Recognition of an acyl carrier protein by a nanobody

A loop proline, set beside an aspartate in a largely acidic patch, was the most distinctive residue of the site. The target was an acyl carrier protein from an Actinomycetota bacterium, and the binder was a nanobody of 112 residues. All structures and binding outcomes described here were computational estimates, and none was measured.

Target sequence: MTTSDVHELVRSAIADIAPDVDPSDVDADLHDDLGLDSMDLLNLTAVVVQRSGVEIPERDLAALRTLRHLEAYLDVRLR

Starting nanobody: EVQLVESGGGLVQAGGSLRLSCVASGIILGLGRLAWYRQPPGNERDWVATIKGEKLKYADSVKGRFTVSRDNAKNTLYLQMNSLEPEDTATYYCWDGYVLIWGQGTLVTVSS

Residues were numbered sequentially along each chain, with no antibody numbering scheme. In the starting model, the nanobody's Tyr37, Trp47 and Trp95 gathered around target Pro19. Its Arg33, Lys52 and Lys57 supplied positive charge opposite target Asp20, Asp37 and Asp40, while its CDR3 loop reached the helical target residues Met39 and Asn43. Each round made one replacement in the running best, initially this design.

Round 1. The I28P variant, altered in CDR1, was predicted to be an equivalent binder. Neither isoleucine nor proline kept up a contact with the target, and the position seemed to tolerate the stiffer backbone. The starting design was retained.

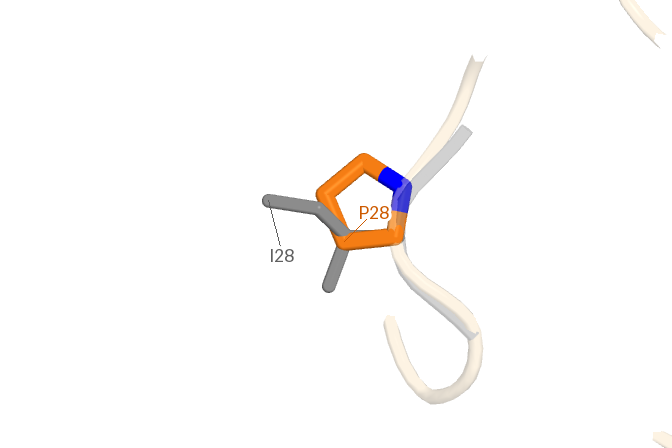
The I28P replacement, with the old side chain gray and the new one orange; target residues, blue in close-ups, were too distant to be drawn here. The close-ups each come from a single predicted structure, whose polar contacts are dashed; only those that persist from model to model count as bonds in the text.

Round 2. For the G97I variant in CDR3, predicted binding deteriorated. Gly97 had made a hydrogen bond from its backbone to target Asn43, whereas the variant could not be placed reliably. A branched side chain may have crowded a close approach that glycine allowed.

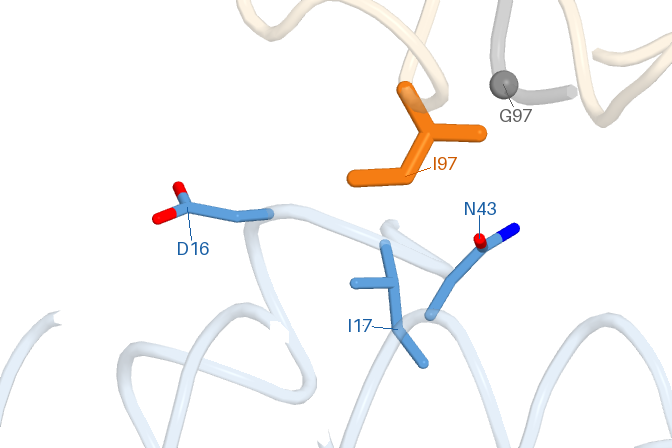
G97I beside target Asp16, Ile17 and Asn43.

Round 3. Next to the running best, the R33K variant in CDR1 was predicted to bind worse. Arg33 had rested against target Ala18 and formed salt bridges with Asp20 and Asp40; with lysine, the pose was uncertain. Since the charge was conserved, arginine's reach and broad guanidinium group probably mattered in spanning these aspartates.

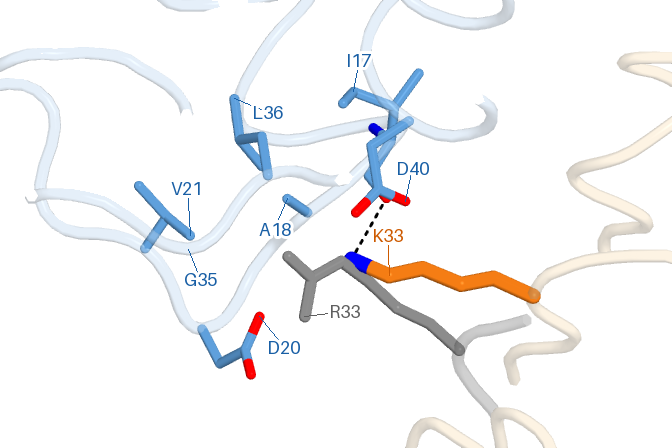
R33K among target residues including Ala18, Asp20 and Asp40.

Round 4. The computed verdict on G97P was an impaired binder. No dependable arrangement replaced the one in which Gly97 bonded to target Asn43. Proline lacks an amide hydrogen and restricts the backbone, and either property could have disturbed this part of CDR3.

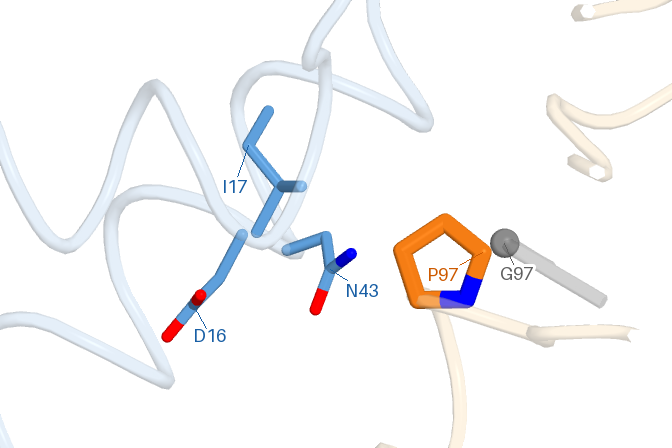
G97P with target Asp16, Ile17 and Asn43.

Round 5. With W95V in CDR3, modelled binding weakened. Trp95 had lain against target Ile17 and Pro19, and the valine variant had no well-defined placement. Valine, though hydrophobic, was probably too small to cover this patch, and it offered no aromatic face to the proline ring.

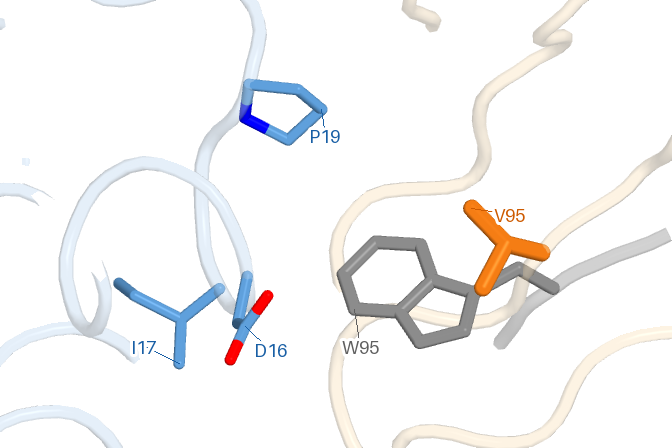
W95V near target Asp16, Ile17 and Pro19.

Round 6. Compared with the running best, R33L was expected to bind less well. Leucine could not reproduce the salt bridges to target Asp20 and Asp40, and the modelled complex was doubtful. A nonpolar side chain might have suited target Ala18, but apparently not its acidic surroundings.

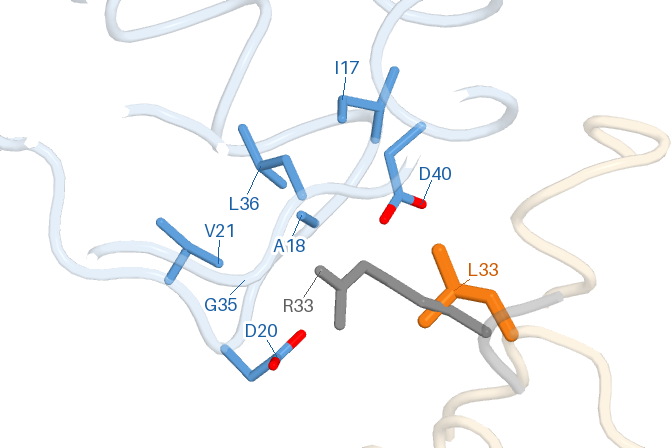
R33L laid onto the earlier design's pose, with target Ala18, Asp20 and Asp40 among the residues shown.

Round 7. The K52F replacement in CDR2 gave a predicted loss of binding. Lys52 had paired with target Asp37 and Asp40 and donated a hydrogen bond to the backbone of Gly35. Phenylalanine had neither the charge nor a side-chain donor, a likely reason why no convincing pose emerged.

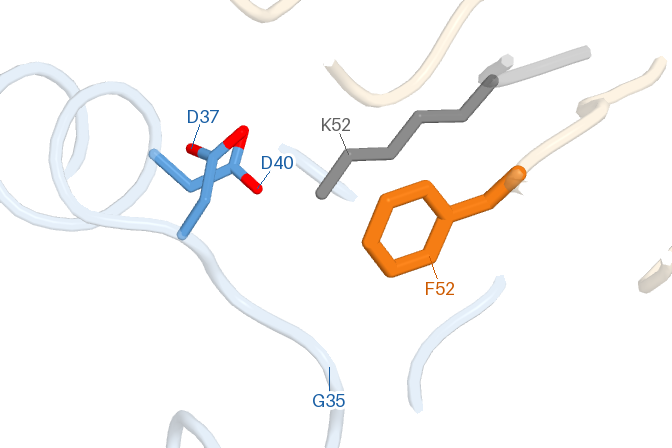
K52F opposite target Gly35, Asp37 and Asp40.

Round 8. For R33H, computed binding declined. Arginine's links to target Asp20 and Asp40 gave way to an unsettled model. Histidine, shorter and mostly uncharged at neutral pH, was presumably a poor bridge between carboxylates. The starting design remained the running best.

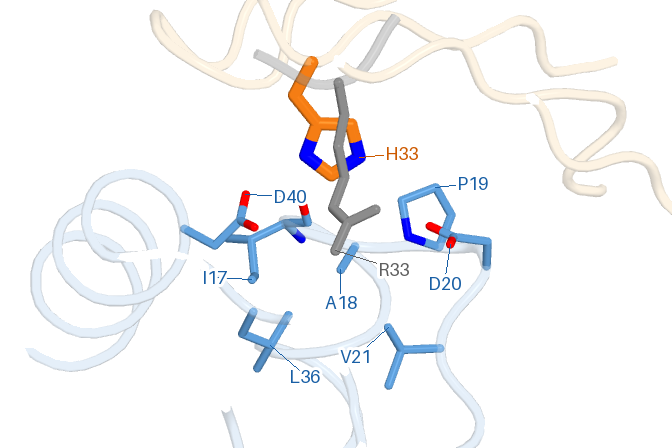
R33H with nearby target residues, including Ala18, Pro19, Asp20 and Asp40.

Round 9. Next to the running best, the G30S variant in CDR1 was predicted to bind far better. Neither glycine nor serine touched the target consistently, but contacts changed elsewhere. Binder Arg33 gained a hydrogen bond to the backbone of target Gly35, and binder Tyr98 came to lie against target Asp37 and hydrogen-bond with it. Binder Lys57 lost its salt bridge to target Asp20. Serine, being less flexible than glycine, may have steadied CDR1 and so adjusted the seating of the nanobody. G30S was carried forward.

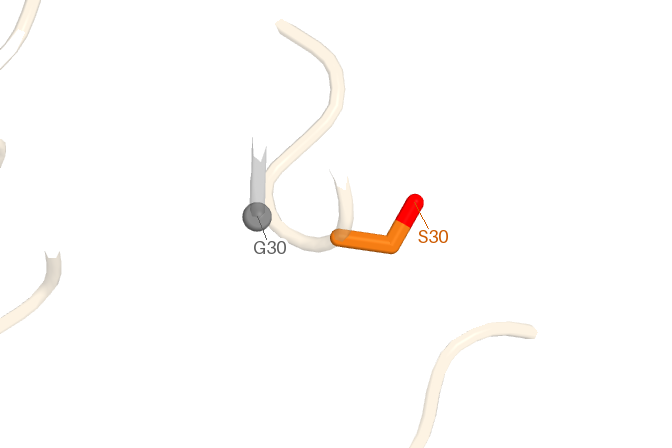
G30S, with the old binder laid onto the new pose and no target residue near enough to draw.

Round 10. R33K, now made alongside Ser30, was predicted to be a greatly impaired binder. Arginine had engaged the backbone of target Gly35 as well as Ala18, Asp20 and Asp40, and lysine again left the pose in doubt. The repeat suggested that this position required a particular geometry as well as a positive charge.

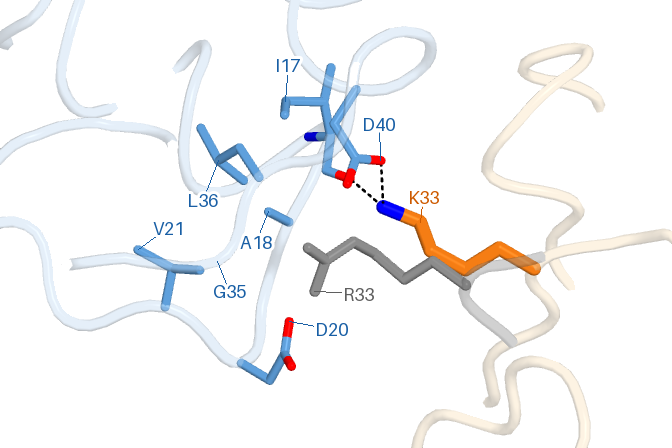
R33K near target residues including Asp20, Gly35 and Asp40.

Round 11. For G97Y, predicted binding deteriorated sharply. Glycine's backbone had reached target Asn43, but the tyrosine variant found no reliable fit. As with isoleucine, there may have been too little room for the side chain.

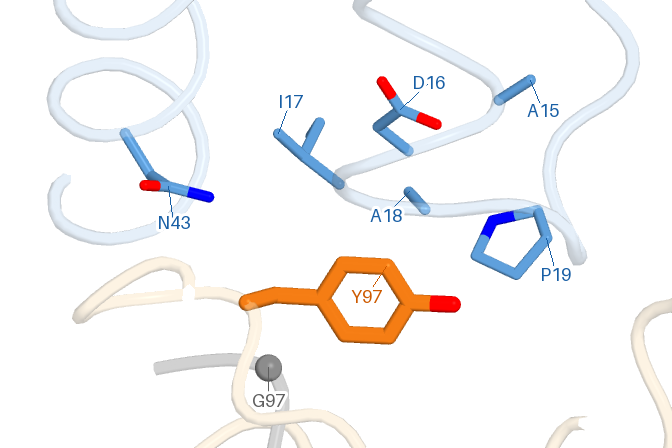
G97Y beside target Ala15 through Pro19 and Asn43.

Round 12. Against the running best, W95I was computed to bind far worse. Tryptophan's contact with target Ile17 and Pro19 had no trustworthy counterpart in the variant. Isoleucine, like valine, seemed unable to stand in for a broad, flat ring.

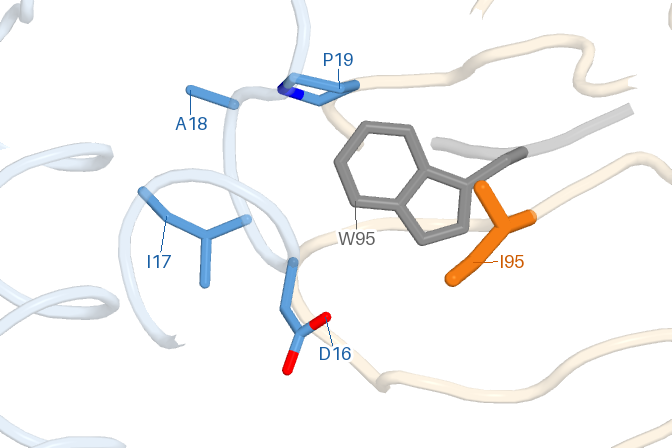
W95I with target Asp16, Ile17, Ala18 and Pro19.

Round 13. The modelled verdict on G97E was a severely impaired binder. The complex, previously joined through the Gly97 backbone to target Asn43, became uncertain. Repulsion from the acidic site may have contributed, but uncharged replacements had also fared badly, so the loss of glycine's small size or backbone freedom was the more general explanation.

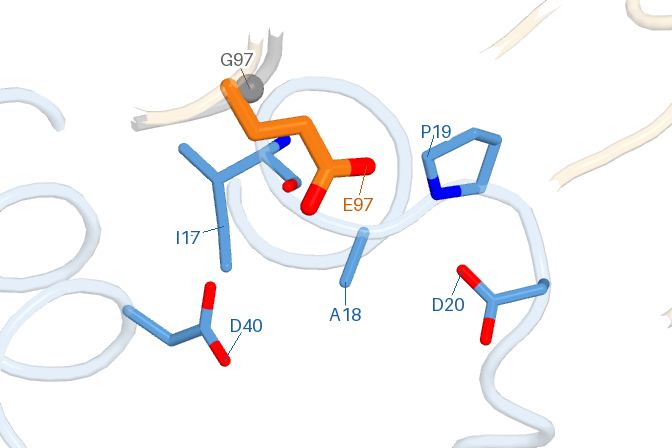
G97E laid onto the earlier design's pose, near target Ile17 through Asp20 and Asp40.

Round 14. For the V99F variant in CDR3, predicted binding improved. Neither residue made a lasting contact with the target, so the contacts did not explain the gain. An influence on the shape of the loop, next to binder Tyr98, was one possibility. V99F joined G30S in the running best.

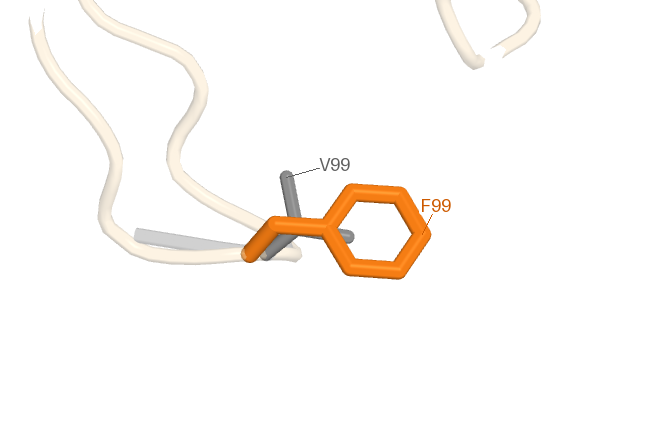
V99F, with no target residue close enough to appear.

Round 15. Next to the running best, R33Y was expected to bind much worse. In that background Arg33 had touched target Ala18 and paired with Asp20 and Asp40, while the tyrosine variant could not be positioned with confidence. A neutral hydroxyl on a rigid ring was probably no substitute for guanidinium between these acids.

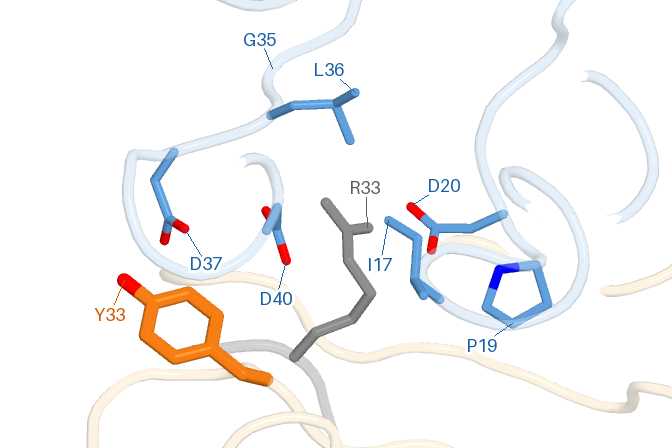
R33Y laid onto the earlier design's pose, with target residues including Asp20, Asp37 and Asp40.

Round 16. The L100N variant in CDR3 was predicted to be an improved binder. Leu100 had leaned on target Asn43, whereas Asn100 held no persistent contact. The leucine contact thus appeared dispensable. A smaller, polar residue may have been better suited to this polar edge, although no new bond from it accounted for the gain. L100N was carried forward.

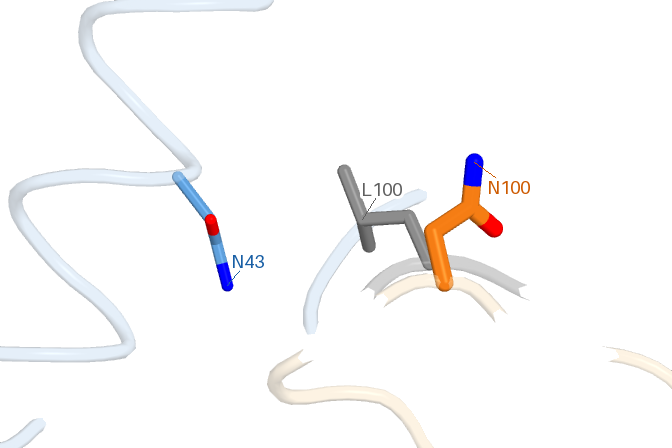
L100N beside target Asn43.

Round 17. With L31I in CDR1, computed binding persisted essentially unchanged. Neither isomer engaged the target steadily, which was consistent with the indifference to side-chain branching. The running best kept Leu31.

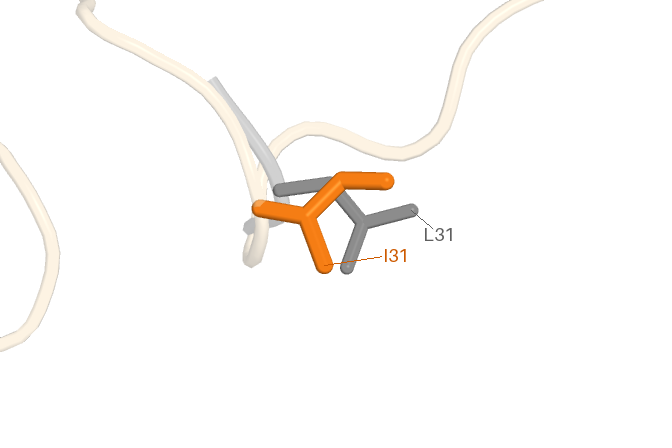
L31I, with no target residue within drawing distance.

Round 18. Compared with the running best, T50H in CDR2 was predicted to bind far worse. Thr50 had sat against target Asp20, and the histidine variant yielded no credible pose. The larger ring may have crowded an aspartate already surrounded by binder Arg33, Trp47 and Lys57. Threonine was retained.

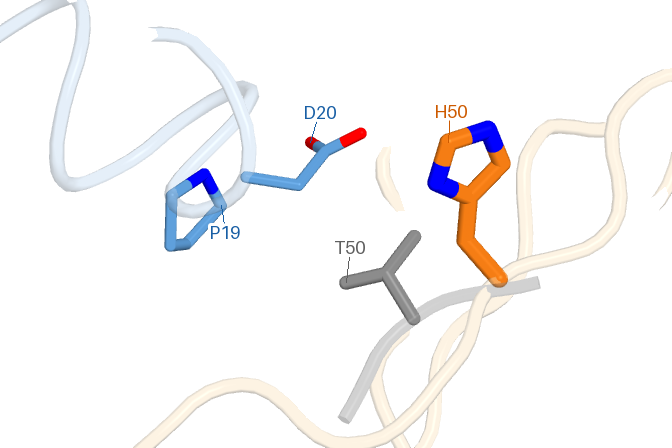
T50H next to target Pro19 and Asp20.

The best design overall was G30S/V99F/L100N. It was predicted to bind far better than the starting nanobody, although confidence in its modelled interface was only moderate.

Final nanobody: EVQLVESGGGLVQAGGSLRLSCVASGIILSLGRLAWYRQPPGNERDWVATIKGEKLKYADSVKGRFTVSRDNAKNTLYLQMNSLEPEDTATYYCWDGYFNIWGQGTLVTVSS

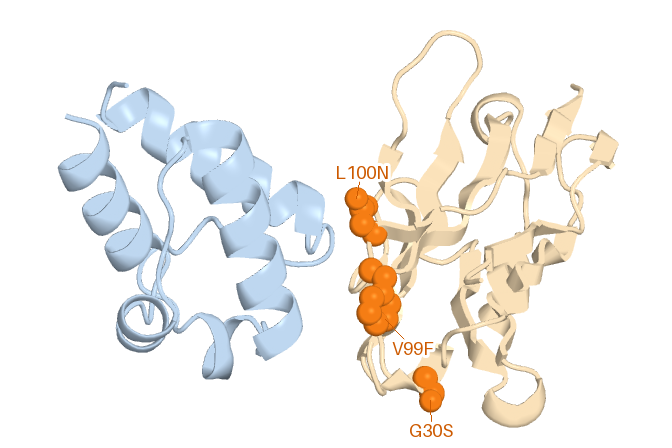
The whole final complex, with the target pale blue, the binder pale orange and the side chains changed by G30S/V99F/L100N as orange spheres.

The predictions favored a binder that met the target's aspartates with well-placed positive charge and its proline with aromatic rings. Binder position 33 called for arginine, bridging target Asp20 and Asp40; lysine, leucine, histidine and tyrosine all fell short. Position 52 favored lysine over phenylalanine opposite target Asp37 and Asp40, and position 95 favored tryptophan over smaller aliphatic residues against target Ile17 and Pro19. Binder Tyr37 and Trp47 also lined Pro19, and Tyr98 met target Asp37, Met39 and Asn43, but these aromatic positions were never varied.

Where the chains came close, the predictions favored small residues: glycine at binder position 97, and threonine over histidine at 50. The changes to avoid were added bulk at those positions and loss of the charged or aromatic anchors. The predicted gains came from Ser30, Phe99 and Asn100, none of which held a steady contact with the target, suggesting that this site was best served by preserving the central contacts and adjusting the loops around them.